An aspartate in a short loop between helices lay at the centre of this site on a bacterial TenA family transcriptional regulator. All structures and binding effects here were computed, not measured, and may be mistaken.

Target: MTLDRTSVRGESARPVQTFADQVEALAHSAFSSNALNNDFYAMWTSKQMTPRQIAVFARNYGEFNRAFPEVLAVMISSTRNVTAQAEYAKTLYSELGYGNPEKVHSVLFDAWLSELGHKFGRDVRLDWMSISNELDVLPETHALIDGEKHLYGLDNATAAGAQLALEWQAYTMLRKLYDGALIYKHLWDDEDAFHEACEYFYAHIGATEKEHKVESLSAARQFASDASALERMTHGFNTHLRLFEEFWNAVAREMAAVSSH

Starting nanobody, numbered sequentially: DVQLVESGGGLVQPGGSLRLSCAASGFTFRYYAMSWFRQAPGKEREFIGAIRGSGGNTYYADSEKGRFTISRDNSKNTLYLQMNSLRPEDTAVYYCAAFSGRRLRGFNNREYWGQGTLVTVSS

Backbone model:
Amino acid sequence: MTLDRTSVRGESARPVQTFADQVEALAHSAFSSNALNNDFYAMWTSKQMTPRQIAVFARNYGEFNRAFPEVLAVMISSTRNVTAQAEYAKTLYSELGYGNPEKVHSVLFDAWLSELGHKFGRDVRLDWMSISNELDVLPETHALIDGEKHLYGLDNATAAGAQLALEWQAYTMLRKLYDGALIYKHLWDDEDAFHEACEYFYAHIGATEKEHKVESLSAARQFASDASALERMTHGFNTHLRLFEEFWNAVAREMAAVSSH
Amino acid sequence: DVQLVESGGGLVQPGGSLRLSCAASGFTFRYYAMSWFRQAPGKEREFIGAIRGSGGNTYYADSEKGRFTISRDNSKNTLYLQMNSLRPEDTAVYYCAAFSGRRLRGFNNREYWGQGTLVTVSS
């Protein structure tokens, strides 16, 4: 409800940007960030990687994937705002396959990697059990997971900013991951079988991740009540993007290091 | 500066036991897997075992299962090797190493190494 004092404000020489407008501008800043524009995506989308390079990616991204439901649970437990809890719970439910354990997002990712390993050859194992038994994760992967848990456990404005960053980068990230996955399509004899193997990517690229972006923006706007809250939200947002940037940069460096083998 | 400092080596009789320690500093210890290696005189350095950053998962060279136990205390930034039923052929310099993102088993590409501690098994 607007006040009936618009004539008092009609003297402004410049439009006043609302906190809601600033939150939306913040969300859009994800697209130009190094979290989405880095050497990993350049490598992943430009050519086929070796099985050892894929294992580095899969081990580290898979660890993040498997930790994310727990991270969301921290966020849900850290607020008494029922509207925010409901939005975050919808995201968690989606990540856990809408109650179907076979559709849990980390399970779908493992299924794609398992099939991809099989297509490379009988001696190539890219399933989670095999890669986790063979490889350790990077320090930057630990830092991403721990940093998310920390941010999501802070005050509501900081946590909402961190979630906004995640959801506004996630759609573009998953499209880039899928663009790289398409490079391996030639390993399948049957195009329908390839698309079935890619369920992980289709689950994310469809309406679900677009819906999560809208929900995260709506929730963030509820917490941008003053300049201090917006400042904390911006900090949470940018810190989360920096954690992703450092994660992807580390994955790219390790993939490059193993390419000579 | 990253530092890995081994201690606890020395002279021990056959059948005896030793506990080696590796004190770590200069990095987030719980983020790194740790491993033990040894090098006997005139031989190549060989892998003994590794332990994940969390301390839950340990991996041993096939030849070393049963007598040696790797553990870590993340609150003290310390890695341990408990060696039991020692034999003269266990005489070697023992090294700890830290790594991340790399293979848990076998030799290769550890990021940081200690200077070693000598274990002599002799009557």

The binder's CDR3 ran along that loop, around target Asp136, while CDR1 met the following helix. Every edit was made in the binder, on the incumbent, meaning the best design so far.

## Candidate 1

Gly53Ser changed a CDR2 residue with no steady target contact. Relative to the incumbent, it weakened the predicted interaction. No reliable pose emerged, leaving the loss unexplained.

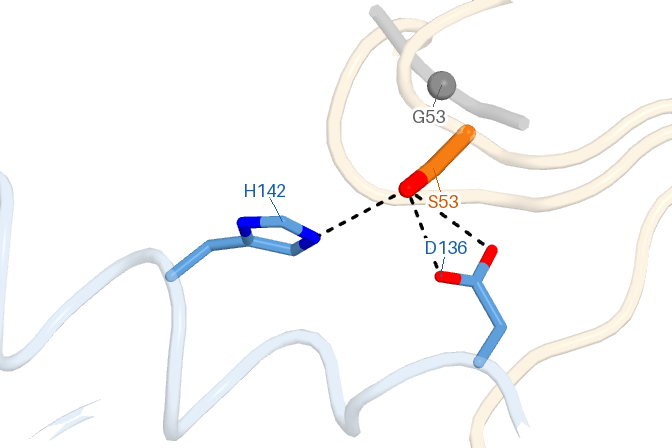
Gly53Ser near target Asp136 and His142, with the old side chain gray, the new one orange and target residues blue. The close-ups each come from a single predicted structure, whose polar contacts are dashed; the text counts only contacts that most of the models share.

## Candidate 2

Gly53Trp and Ser54Asp changed CDR2 residues without lasting contacts. In CDR3, Gly101Ala altered a backbone partner of target Val137, and Arg103Val replaced an arginine paired with target Glu134. Modelled with the target, the variant seemed a much weaker binder. Its placement was uncertain, but losing the salt bridge may have contributed.

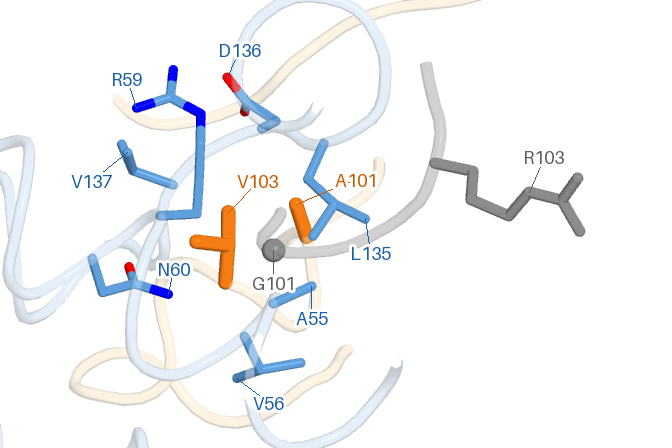
Arg103Val and Gly101Ala, overlaid on the incumbent's pose near target Arg59, Leu135 and Val137.

## Candidate 3

Tyr59Arg in CDR2 joined Ser100Arg, Gly101Ser and Leu104Phe in CDR3. On the target, the old residues respectively grazed Asn133, rested against Pro139, hydrogen-bonded to Val137 and lay along Glu134 to Asp136. Predicted binding fell sharply. No dependable pose resulted; larger side chains may have crowded the target loop.

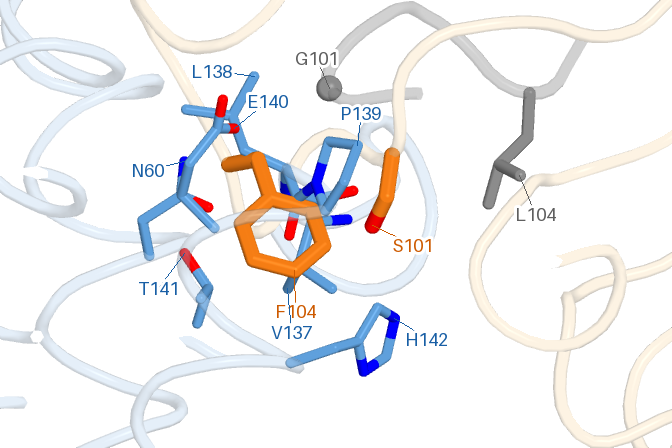
Leu104Phe and Gly101Ser, overlaid on the incumbent's pose near target Asn60 and Val137 to His142.

## Candidate 4

Arg30Pro and Tyr31Arg replaced CDR1's two partners of target Asp146, the tyrosine also covering target Pro139, His142 and Ala143. Ala33Ser and Tyr59Phe changed residues brushing target Asp136 and Asn133, respectively. Together they made the computed interaction far weaker than the incumbent's. The complex was unresolved, though a disrupted hold on the helix was a plausible cause.

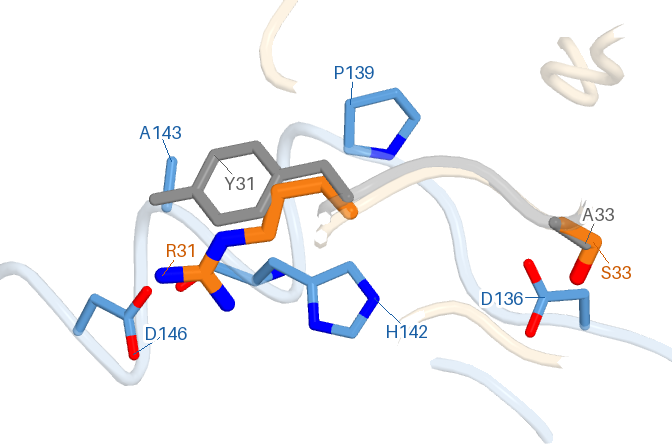
Tyr31Arg and Ala33Ser, overlaid on the incumbent's pose near target Asp136, His142 and Asp146.

## Candidate 5

Ala33Gly came with Ser54Asp, Arg103Asp and Gly106Asp. Binder Ala33 had grazed target Asp136 and Arg103 had paired with target Glu134; the others had no stable partners. The modelled variant appeared to bind much more weakly. It had no trustworthy pose, perhaps because the acidic site repelled three new carboxylates.

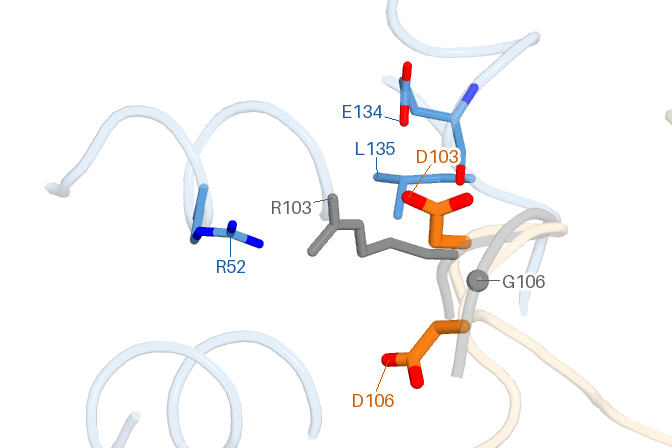
Arg103Asp and Gly106Asp with target Arg52, Glu134 and Leu135.

## Candidate 6

Asn57Lys added a positive charge at a CDR2 position with no regular target contact. Expected binding dropped steeply. The variant could not be placed reliably, and the contacts offered no explanation.

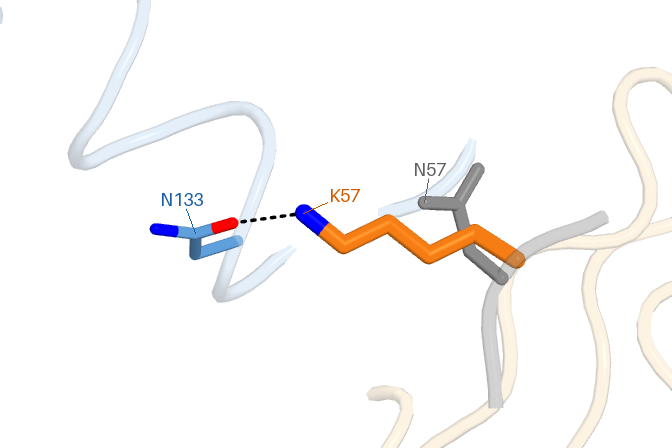
Asn57Lys beside target Asn133.

## Candidate 7

Ser100Gly removed a CDR3 side chain resting on target Pro139. Against the incumbent, it left the predicted interaction far weaker. No clear pose emerged. In this sequence, lost packing or added loop flexibility may have been costly.

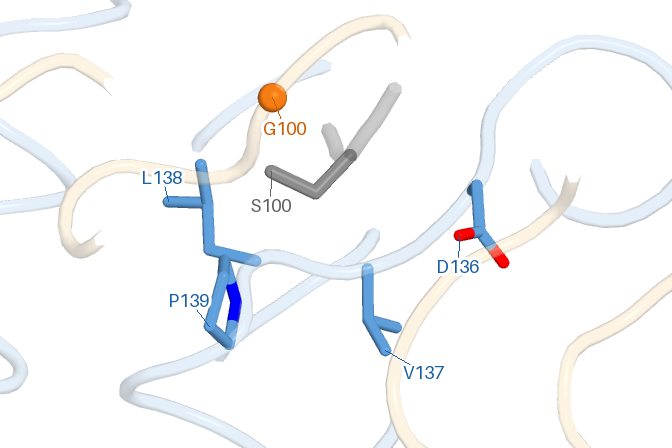
Ser100Gly, overlaid on the incumbent's pose near target Asp136 to Pro139.

## Candidate 8

Arg30Tyr and Arg102Val replaced arginines salt-bridged to target Asp146 and Glu254, respectively. Phe99Asn changed a CDR3 residue skimming target Asp136, and Gly101Arg the backbone partner of target Val137. In the model, this variant looked a much poorer binder. Its contacts were uncertain, although giving up both salt bridges probably played a part.

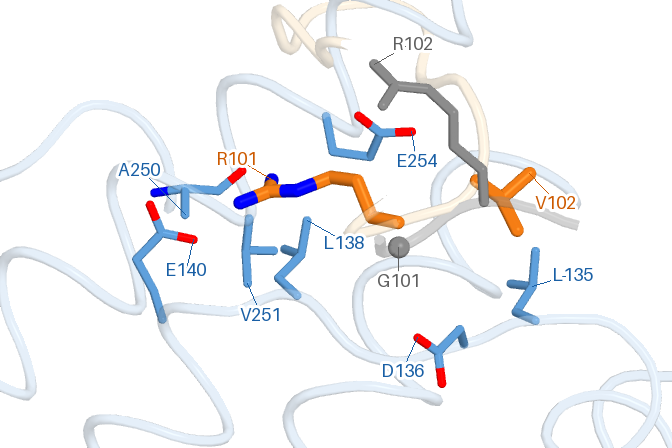
Gly101Arg and Arg102Val, overlaid on the incumbent's pose near target Asp136, Glu140 and Glu254.

## Candidate 9

Phe107Val shrank a CDR3 residue with no persistent target contact. Computed binding went down a long way. No convincing pose was found, and the contacts did not explain why; the ring may have supported the binder's own loop.

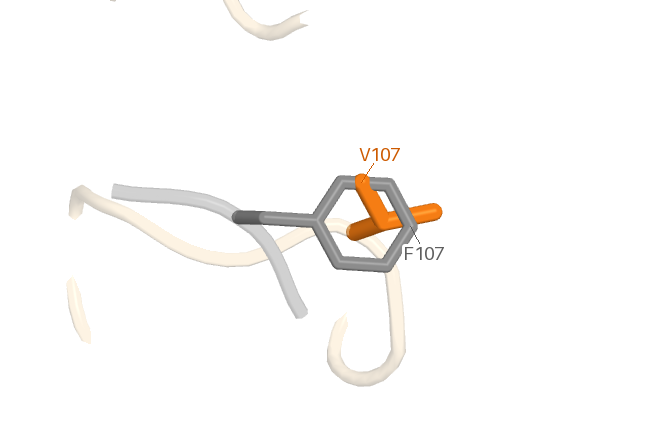
Phe107Val, with no target residue close enough to draw.

## Candidate 10

Ala33Gly in CDR1 accompanied Ser100Gly, Arg102Tyr and Glu111Arg in CDR3. Binder Ala33 had brushed target Asp136, Ser100 had leaned on target Pro139, and Arg102 had held target Glu254 and the Asp136 backbone. Binder Glu111 had no steady partner. Relative to the incumbent, the edits strengthened the predicted interaction, and all four were carried forward.

Tyr102 hydrogen-bonded to target Arg52 and, through its backbone, to target Glu254, packing against both and against target Leu135 and Val258. Arg111 lay on target Pro139 and formed a salt bridge with target Glu140, though near the like charge of target Arg253. The glycines touched little, and binder Leu104 lost its backbone bond to target Glu134. Aromatic packing and the new charge pair probably helped, but this candidate could not separate the edits.

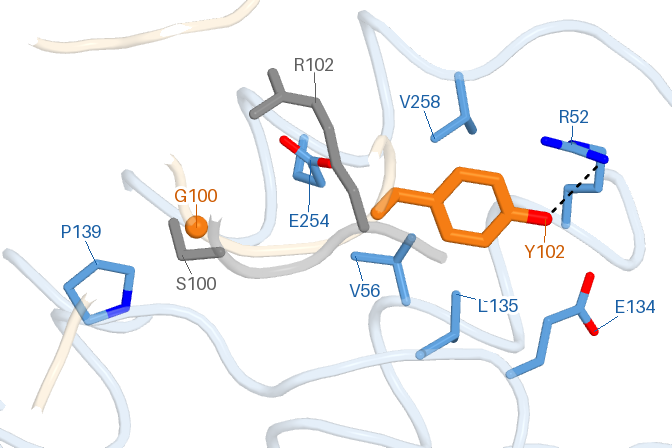
Arg102Tyr and Ser100Gly with target Arg52, Leu135, Pro139 and Glu254.

## Candidate 11

Arg30Tyr replaced the CDR1 arginine salt-bridged to target Asp146. The modelled variant seemed a weaker binder. Tyr30 still hydrogen-bonded to that aspartate, suggesting that a neutral hydroxyl was a poorer partner for the carboxylate than a positive charge.

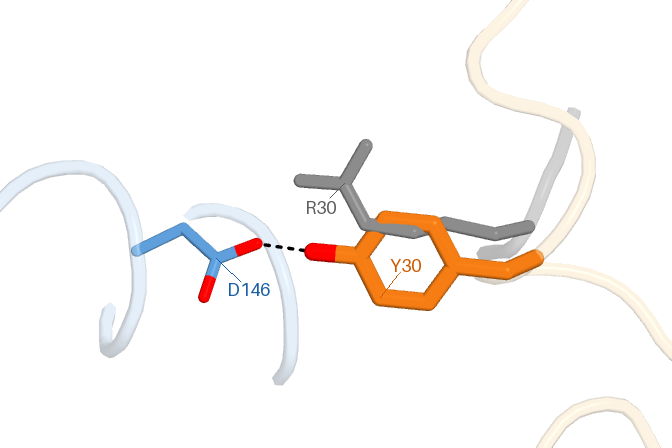
Arg30Tyr beside target Asp146.

## Candidate 12

Tyr31Ser removed the ring lying on the target's Pro139 to Asp146 helix, and Tyr102Trp enlarged the one against target Arg52, Leu135 and Glu254. Arg103Ile changed a residue now without steady contact, and Arg111Ile replaced the partner of target Glu140. Predicted binding declined heavily. The pose was unreliable; lost helix packing and a lost salt bridge were both possible causes.

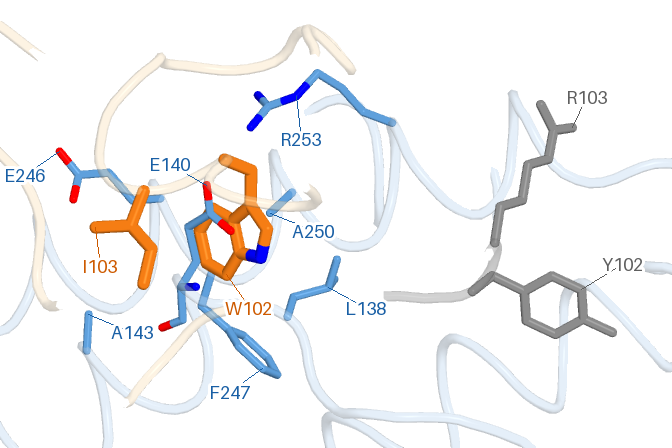
Tyr102Trp and Arg103Ile, overlaid on the incumbent's pose near target Leu138, Phe247 and Arg253.

## Candidate 13

Gly100Ser restored the original serine where glycine lightly touched target Leu138, Pro139 and Glu254. It made the computed interaction weaker than the incumbent's. No firm pose resulted. Glycine, harmful alone in the starting design, was thus preferred here, perhaps because the edited CDR3 needed a different backbone shape.

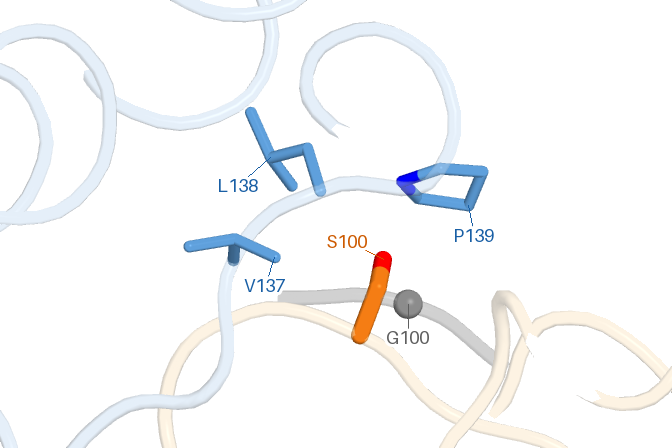
Gly100Ser with target Val137, Leu138 and Pro139.

## Candidate 14

Gly53Ser was tried again, with the CDR2 glycine now just reaching target Asp136. Modelled in complex, the variant appeared a stronger binder and became the incumbent. Ser53 hydrogen-bonded to target Asp136 through both backbone and hydroxyl, and also to target His142. Binder Tyr102 gained contacts with target Glu134 and the target Arg52 backbone. The edit had hurt in candidate 1, so the intervening changes probably brought the hydroxyl within reach of partners.

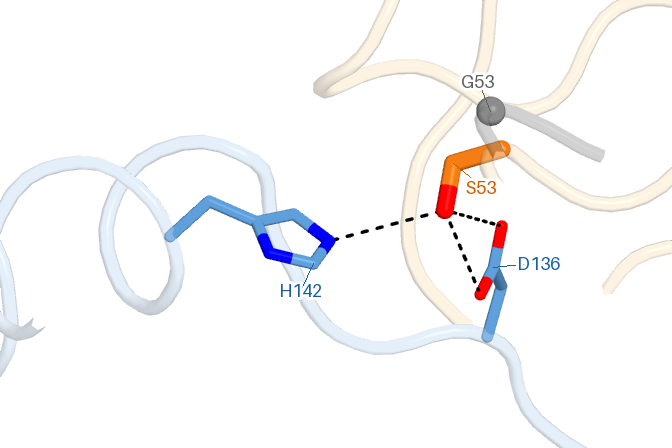
Gly53Ser with target Asp136 and His142.

## Candidate 15

Gly33Glu changed a CDR1 glycine in glancing contact with target Asp136. Expected binding fell greatly. The complex was poorly defined, but a long acidic side chain would plausibly crowd and repel that aspartate.

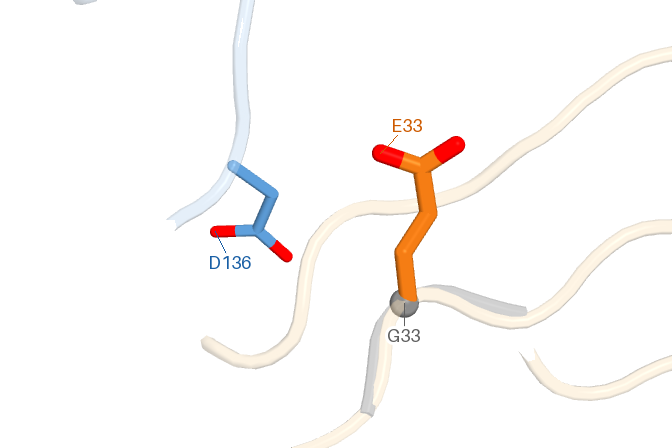
Gly33Glu, overlaid on the incumbent's pose beside target Asp136.

## Candidate 16

Arg52Gly removed a CDR2 side chain bonded to the target backbone at Ser132 and Asn133, and Ser53Lys replaced the partner of target Asp136 and His142. Arg103Ser and Arg105Lys changed CDR3 residues holding target Asn133 and Glu254, respectively. Compared with the incumbent, the predicted interaction was far weaker. No credible pose remained, possibly because so much hydrogen bonding was disturbed at once.

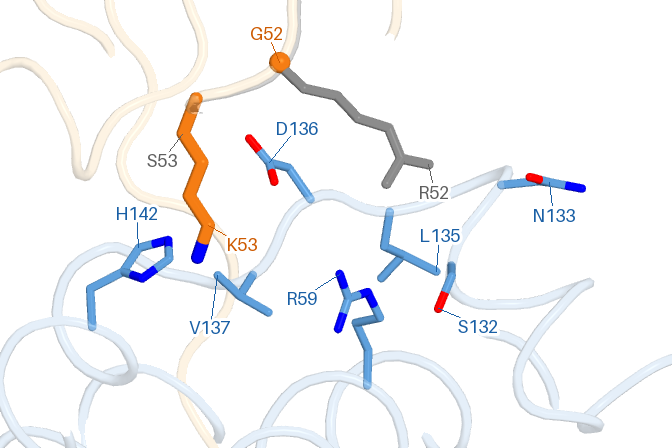
Arg52Gly and Ser53Lys, overlaid on the incumbent's pose near target Ser132, Asn133, Asp136 and His142.

## Candidate 17

Asn57Lys was repeated, the CDR2 asparagine still lacking a steady contact. The modelled variant seemed a stronger binder, and the edit was kept. Lys57 hydrogen-bonded to the backbone of target Asn133, and the pose shifted. Binder Arg52 gained a bond to the target Glu134 backbone and moved clear of target Arg59, while binder Gly100 bonded to target Arg253. Binder Gly101 and Tyr102 lost bonds to the target backbone at Asp136 and Arg52, respectively.

Lysine suits the exposed carbonyls at a helix end. Given candidate 6, however, the benefit probably depended on the edits already in place.

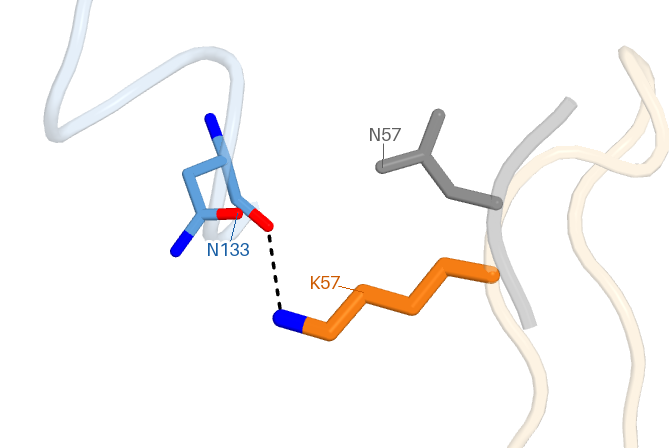
Asn57Lys beside target Asn133.

## The resulting design

Candidate 17 was the best overall, carrying Ala33Gly, Gly53Ser, Asn57Lys, Ser100Gly, Arg102Tyr and Glu111Arg. It was predicted to bind far better than the start, with moderate confidence in its interface.

Final sequence: DVQLVESGGGLVQPGGSLRLSCAASGFTFRYYGMSWFRQAPGKEREFIGAIRSSGGKTYYADSEKGRFTISRDNSKNTLYLQMNSLRPEDTAVYYCAAFGGYRLRGFNNRRYWGQGTLVTVSS

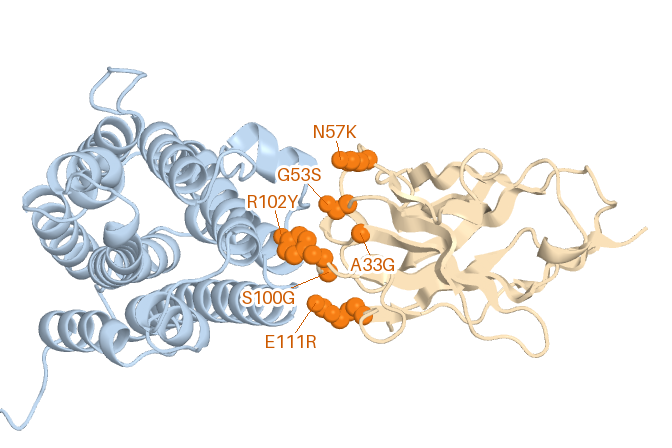
The final complex, with the target pale blue, the binder pale orange and side chains differing from the start as orange spheres.

The predictions favored positive charges facing the target's acids, with binder Arg30 at target Asp146 and binder Arg111 at target Glu140. They favored a design with tyrosines at binder positions 31, against the target's Pro139 to Asp146 helix, and 102, finally packed among target Val56, Leu135, Asp136, Leu138 and Glu254 and hydrogen-bonded to target Asn60. In CDR2 they favored hydrogen-bond donors: Arg52 and Lys57 for the target backbone around Asn133, and a small Ser53 for target Asp136. Binder Tyr31, Arg52, Tyr102 and Arg111 were never edited alone, so their roles were inferred mainly from contacts.

The predictions disfavored glutamate at binder position 33, tyrosine at 30 and valine at 107, along with combinations that added acids or enlarged Gly101. They favored binder Ser53, Lys57 and Gly100 only alongside other edits, since each had lowered predicted binding when placed alone in the starting design.